# Reshaping a nanobody interface with UPF0122 protein Apau_0771

The nanobody covered a largely helical surface of Apau_0771, a UPF0122 protein from Synergistaceae, where nonpolar side chains lay among charged ones. Every structure here was modeled, and every verdict on binding is a prediction from those models rather than a measurement.

Target: MEPEKRLEERLRMGRLYDRYGALLTPKQREACDLVLLQDWSLAEAASALGVTRQGIHDLIQRSREHLEEAEAALGFLKERQKLHRALADLVGRHREELPEPFVRELFVLIEPEEGDSADV

Starting nanobody: QVQLVESGGGSVQAGGSLRLSCAASGVTLSLAVAGWFRQAPGKQREFVAAISLSRGSSYYADSVKGRFTITRDNAKNTMYLQMDSLKPEDTAVYYCNAYTYSLSGSNAQYWGQGTQVTVSS

In silico complex, binder last:
């Protein structure tokens, strides 16, 4: 499995979990906290939660499905990205009318990497 | 500020129906998603259903799919949870909840005070 694809998948799951983790069952959240946030192995998480390694794998897979279904229905990440792009475009169209310190502050707020998973 | 007020809770026999309402007031134009959570005694709060206020599309917990329906009335700033085929395990305090879109990405959430639903065998 290519490392870049694995990292991209983890980053997306992290962003979805940040937005939609409350929609998961308590057991699913426990599994995701250990495996997705704390980077525990499936074996370690299985031991901590008193289930089999296959049980943890199934919890994580079910959680990923729920997170993706929630985003497909509710669109929170997609709509936020759309808003950020629209705002950046608006600022760009009016750049000569805006003070440079204001523009710099705004782009710090709408930076995609900071706005996706690290903002809490 | 946004204030959410639940209503429509009560007691019913298993197999019965109830309809919960959640009325929003205050600065509601920024609300993006609304939904329901529930908490039974001694248990963690769990997700029930959510709806996009702009799209109208909905998402349900597996335990309620096919029995519960979430809808919205944007003109009244109210959302509803129709609960059919109720079971004793649906007994809980039901909380409505809403999220805003935030430019900074902060998790601006609002919660109601809760309404009791009791389903008897």
């Amino acid at each position: 499995m290519e490392p870049e694809k694995r990292l991209e998948e983890r980053l997306r799951m992290g962003r979805l979990y940040d937005r939609y983790g409350a929609l998961l069952t308590p057991k699913q959240r426990e599994a995701c906290d250990l495996v997705l946030l704390q980077d525990w192995s499936l074996a370690e998480a299985a031991s901590a939660l008193g289930v089999t390694r296959q049980g943890i794998h199934d919890l994580i897979q079910r959680s990923r499905e729920h997170l993706e279904e929630a985003e497909a229905a509710l669109g929170f990440l997609k709509e936020r990205q759309k808003l950020h792009r629209a705002l950046a475009d608006l600022v760009g169209r009016h750049r000569e009318e805006l003070p440079e310190p204001f523009v710099r502050e705004l782009f710090v707020l709408i930076e995609p990497e900071e706005g996706d998973s690290a903002d809490v | 500020q946004v204030q959410l007020v639940e209503s429509g809770g009560g007691s019913v026999q298993a197999g019965g129906s109830l309809r919960l309402s959640c009325a929003a007031s205050g600065v509601t134009l920024s609300l993006a998603v609304a939904g329901w959570f529930r908490q039974a005694p001694g248990k963690q709060r769990e997700f029930v259903a959510a709806i996009s206020l702009s799209r109208g599309s909905s998402y349900y917990a597996d335990s309620v799919k096919g029995r519960f329906t979430i809808t919205r009335d944007n003109a009244k700033n109210t959302m509803y949870l129709q609960m059919d085929s109720l079971k004793p395990e649906d007994t809980a305090v039901y909380y409505c909840n809403a999220y805003t879109y935030s430019l900074s990405g902060s998790n601006a959430q609002y919660w109601g005070q809760g309404t009791q639903v009791t389903v008897s065998s």

Numbering runs sequentially along each chain, without an antibody scheme. All swaps were in the binder, and each design was built from and compared with the incumbent, the best sequence up to that point.

## 1. A50L/S57Y/S102Y

In CDR2, A50 rested against target L74, and S57 hydrogen-bonded to the backbone of target A73. S102 in CDR3 grazed target R80.

Predicted binding was far weaker, and no reliable pose emerged. Each swap added bulk, so crowding near target A73 and L74 was one possible cause.

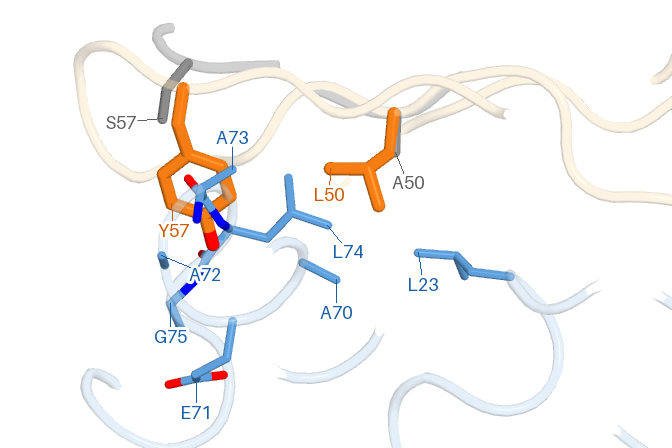
A50L and S57Y overlaid on the incumbent's pose near target A73 and L74, with old side chains gray, new ones orange and target residues blue. Only one of the repeated predictions is pictured each time, with dashes for its possible hydrogen bonds; the description keeps to bonds found in a majority of the models.

## 2. I51L/Y59V/T100M

Y59 in CDR2 packed against target L23, E69 and A70 and hydrogen-bonded to H66, including its backbone. I51 only brushed target L74, as T100 did target F76.

The swaps were computed to be strongly unfavorable, leaving the binder's placement uncertain. Valine could not offer tyrosine's reach, but its effect was inseparable from the other changes.

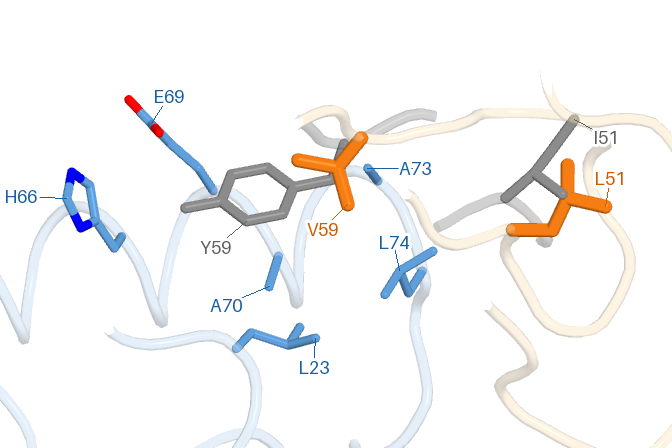
Y59V and I51L beside target L23, H66 and L74.

## 3. Y59R/T100I/Y101E

Along with Y59 and the lightly engaged T100, this design replaced Y101, a CDR3 residue lying against target F76 and E79.

Predicted binding fell sharply, with no dependable model of the complex. Glutamate at 101 would have brought negative charge toward target E79, a plausible liability.

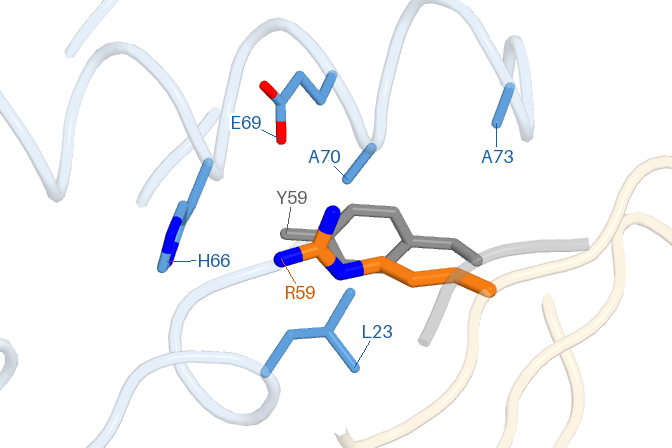
Y59R near target L23, H66, E69 and A70.

## 4. S57R/S58T/Y59W

These consecutive CDR2 swaps replaced the backbone-bonding S57, its neighbor S58, which skimmed target A73, and the broadly packed Y59.

The result was computed to be highly unfavorable, and the pose was unresolved. Arginine and tryptophan may have been too large for a strand lying so close to the target helix.

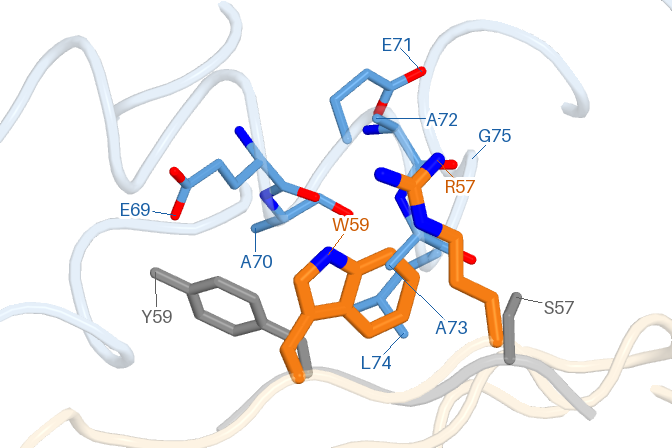
Y59W and S57R superimposed on the incumbent's pose along target E69 through G75.

## 5. R55K/S57G/Y59T

R55 in CDR2 formed a salt bridge with target E79 while sitting near the like-charged target K78. S57 and Y59 supplied hydrogen bonds to target A73 and H66, respectively.

Predicted binding was essentially unchanged, and the incumbent stayed. K55 merely grazed target G75 and E79, and G57 grazed A73 and L74. T59 packed against target L74, while binder A32 gained contact with target F76. New nonpolar packing may have offset the lost polar bonds.

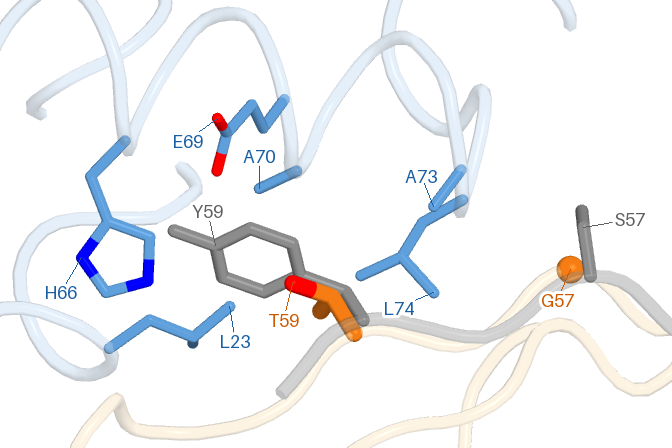
Y59T and S57G near target H66, A73 and L74.

## 6. A50D/Y101I/S104N

A50 sat against target L74, Y101 against target F76 and E79, and S104 in CDR3 at the fringe of target R80.

Much weaker binding was predicted, without a trustworthy pose. Burying aspartate against leucine would be costly, although the CDR3 swaps could also have contributed.

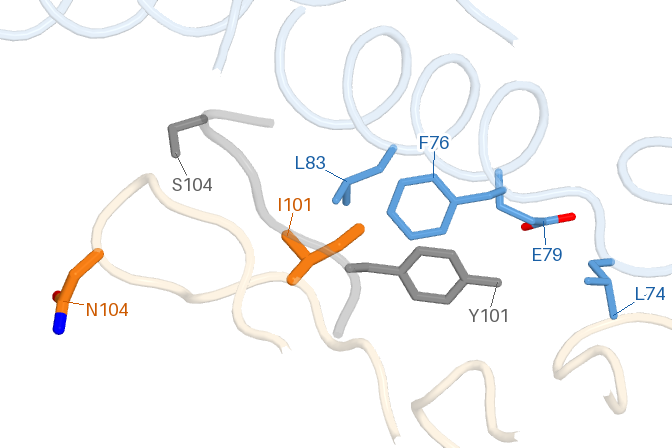
Y101I and S104N placed on the incumbent's pose near target F76, E79 and L83.

## 7. Y59H/Y99G/S104D

Y59 bridged target L23 and the H66 helix, Y99 in CDR3 had no steady partner, and S104 lightly touched target R80.

This combination was computed to be very unfavorable, and its placement remained unclear. Histidine offered less nonpolar surface than tyrosine, and glycine at 99 may have loosened the loop.

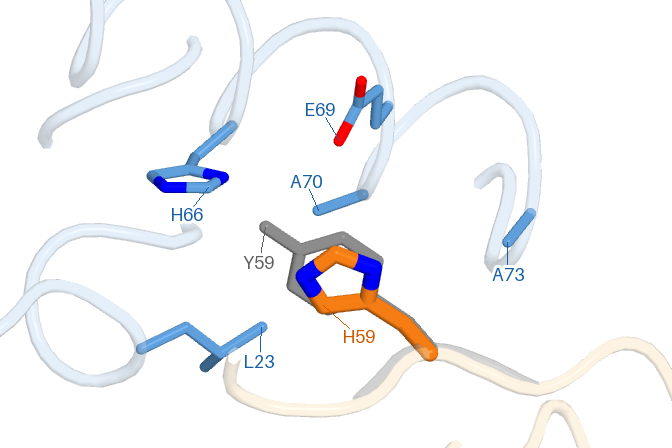
Y59H overlaid on the incumbent's pose beside target L23, H66 and A70.

## 8. Y59F/S102R/L103I

Y59F removed the hydroxyl from the ring beside target H66. S102 skirted target R80, while L103 packed against target L87 and hydrogen-bonded through its backbone to target H84.

Predicted binding held about level, so the swaps were not kept. F59 lost the hydrogen bonds but packed against target L23, E69, A70, A73 and L74. R102 remained peripheral, and I103 met target L109. Binder V33 gained packing with target F76, and binder Y101 with target R80. The tyrosine hydroxyl thus appeared dispensable in this setting.

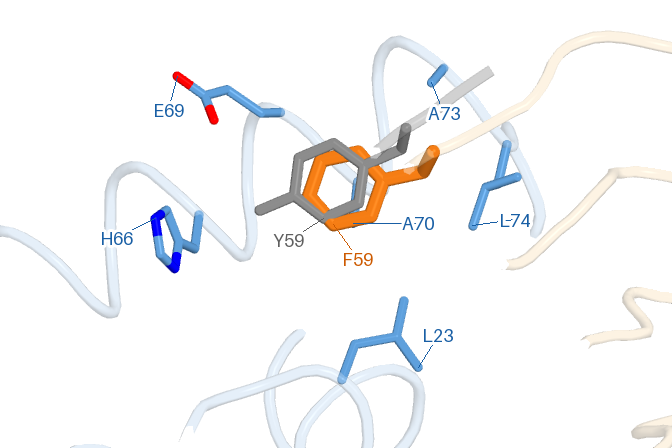
Y59F among target L23, H66, A70 and L74.

## 9. I51L/R55T/S104T

I51 and S104 had only marginal contacts, with target L74 and R80 respectively, whereas R55 paired with target E79.

Predicted binding was greatly weakened, and no convincing pose was found. Threonine removed the positive charge at 55, but design 5 had tolerated losing that salt bridge, so its loss alone was an incomplete explanation.

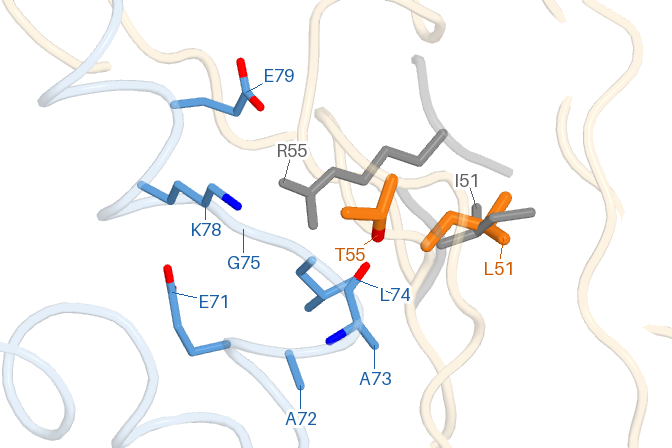
R55T and I51L superimposed on the incumbent's pose near target L74, K78 and E79.

## 10. S57D/Y101S/L103M

S57 bonded to the backbone of target A73, Y101 covered target F76 and E79, and L103 engaged target H84 and L87.

The set was computed to be markedly unfavorable, with no settled pose. Serine probably left target F76 poorly covered, and charged aspartate cannot donate a hydrogen bond as S57 could.

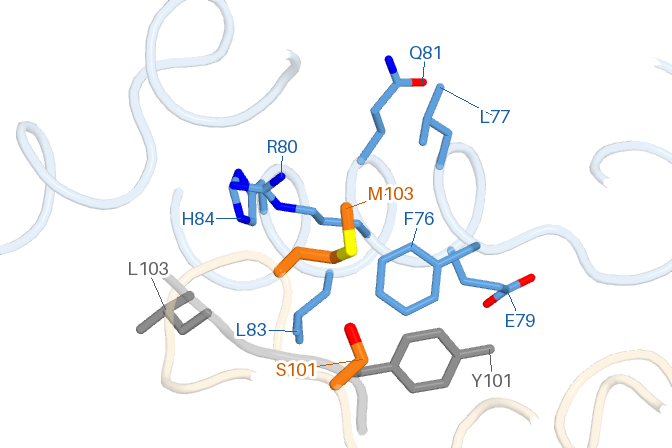
L103M and Y101S laid onto the incumbent's pose near target F76, E79 and H84.

## 11. R55K/Y59E/T100G

R55 was paired with target E79, Y59 lay against target L23, E69 and A70, and T100 glanced off target F76.

Predicted binding dropped steeply, and the complex could not be modeled confidently. Since design 5 had accommodated R55K, repulsion between binder E59 and target E69, or a more flexible CDR3, seemed likelier causes.

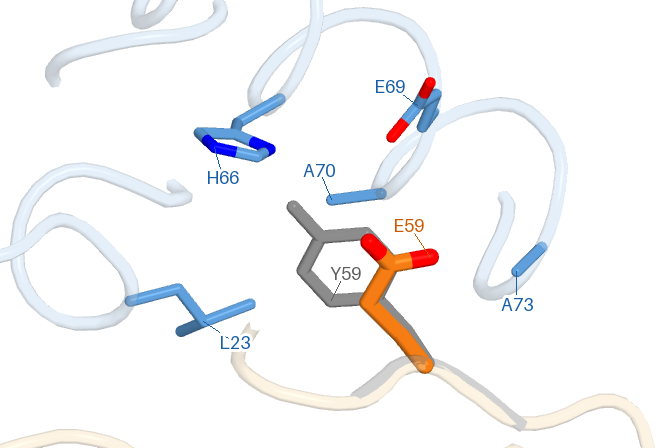
Y59E overlaid on the incumbent's pose near target L23, H66 and E69.

## 12. I51L/T100L/Y101D

I51 and T100 sat at the edges of target L74 and F76, respectively, while Y101 packed against target F76 and E79.

Predicted binding was weaker, and the pose was doubtful. Like glutamate in design 3, aspartate at 101 may have been a poor match for an aromatic ring and a neighboring acid.

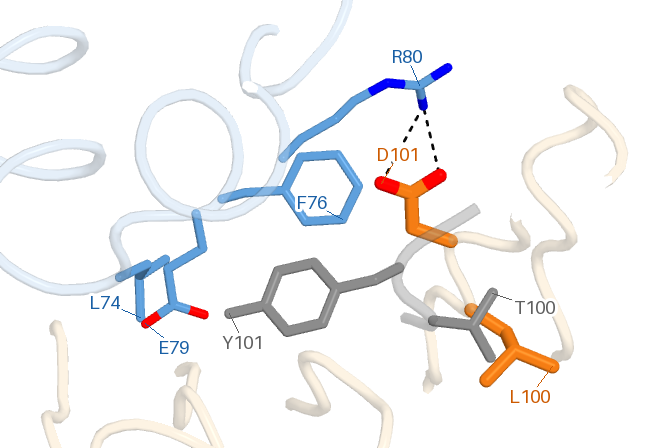
Y101D and T100L beside target L74, F76 and E79.

## 13. Y101L/S104G/N107D

All of these swaps lay in CDR3. Y101 contacted target F76 and E79, S104 grazed target R80, and N107 grazed target R19.

The combination was computed to be favorable and became the incumbent. L101 packed against target F76, R80 and L83, while G104 brushed L109. D107 packed against target F76 and formed a salt bridge with R80. Binder A32 and V33 also gained contact with target F76.

Fuller nonpolar packing and a complementary charge probably helped, though no swap was tested alone. Isoleucine at 101 had appeared in the much weaker-predicted design 6, so nonpolar character did not guarantee a gain.

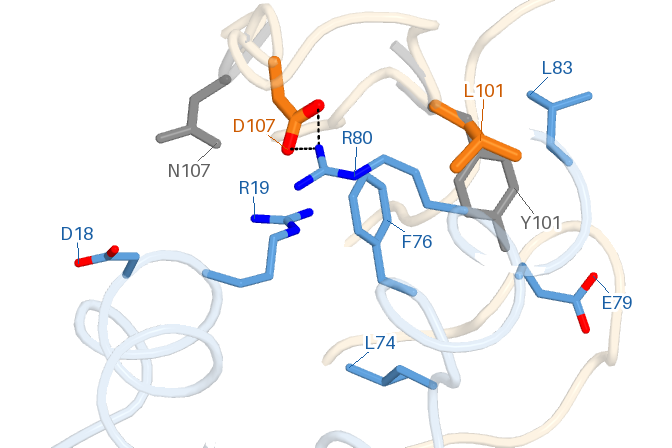
Y101L and N107D near target R19, F76, R80 and L83.

## 14. A50P/Y99F/S102L

In the new incumbent, A50 still packed against target L74. Y99 lightly touched target R19 and A22, and S102 lightly touched target R80 and H84.

Far weaker binding was predicted, with no credible pose. Proline may have distorted the strand at 50, removing a backbone hydrogen-bond donor.

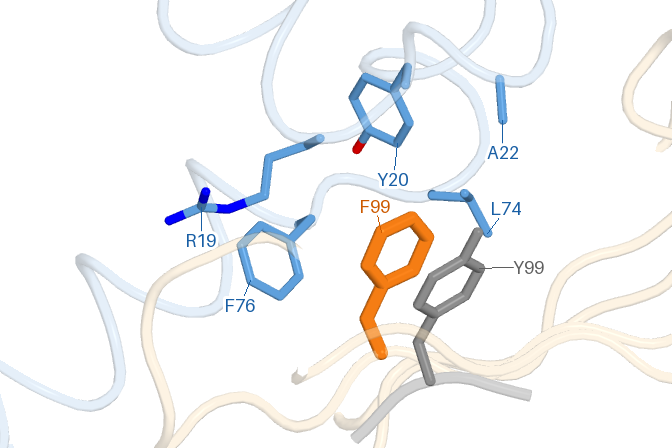
Y99F near target R19, A22 and F76.

## 15. A32F/S54D/G105P

A32 in CDR1 packed against target F76. S54 in CDR2 had no steady partner, and G105 in CDR3 just reached target R80.

Predicted binding was stronger, and these swaps were retained. F32 spread across target G75, F76 and E79, while D54 stayed unengaged and P105 remained peripheral. Elsewhere, binder Y99 gained packing with target F76, binder S57 packed against target A73, and binder D62 hydrogen-bonded to target H66. Binder Y59 lost contact with target L74.

The larger ring plausibly filled space around target F76, and proline may have stiffened CDR3, but their contributions were not separated.

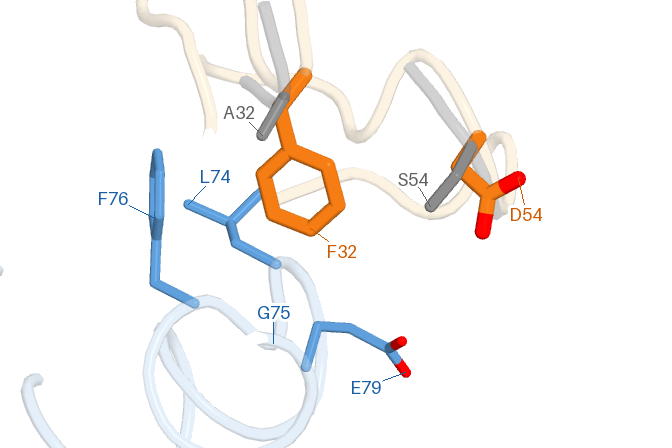
A32F and S54D with target L74, G75, F76 and E79.

## The resulting nanobody

Design 15 was the best overall, carrying A32F/S54D/Y101L/S104G/G105P/N107D. Its predicted binding was far stronger than that of the start, with moderate confidence in the modeled interface.

Final nanobody: QVQLVESGGGSVQAGGSLRLSCAASGVTLSLFVAGWFRQAPGKQREFVAAISLDRGSSYYADSVKGRFTITRDNAKNTMYLQMDSLKPEDTAVYYCNAYTLSLGPSDAQYWGQGTQVTVSS

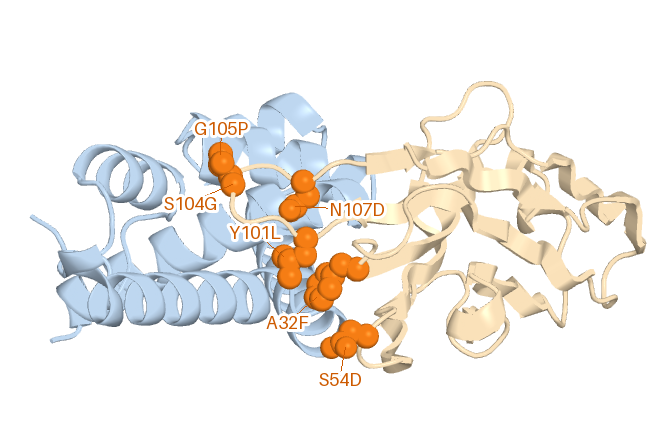
The whole final complex, with the target pale blue, the binder pale orange and the changed side chains as orange spheres.

## What the target wants from a binder

The predictions favored nonpolar coverage of target F76 by binder F32, V33, Y99 and L101, and of target L74 by binder V33, A50 and S52. Binder L103 extended the packing to target L83 and L87. Framework F37 and F47 covered target A22 and L23, and Y59 packed alongside, although phenylalanine or threonine there was tolerated in particular combinations.

Complementary charges bordered this packing. Binder D107 paired with target R19 and R80, binder R55 with target E79, and binder D62 with target R62. Small side chains appeared to suit binder positions 50 and 57, as did glycine at 104, whose backbone bonded to target R80 in the final model.

The predictions argued against replacing binder A50, enlarging S57, placing charge at 59, or putting acidic or small polar residues at 101. Designs altering binder I51 or T100 also consistently had weaker predicted binding despite those residues' slight contacts. Because swaps always came in groups, these cautions remained inferences.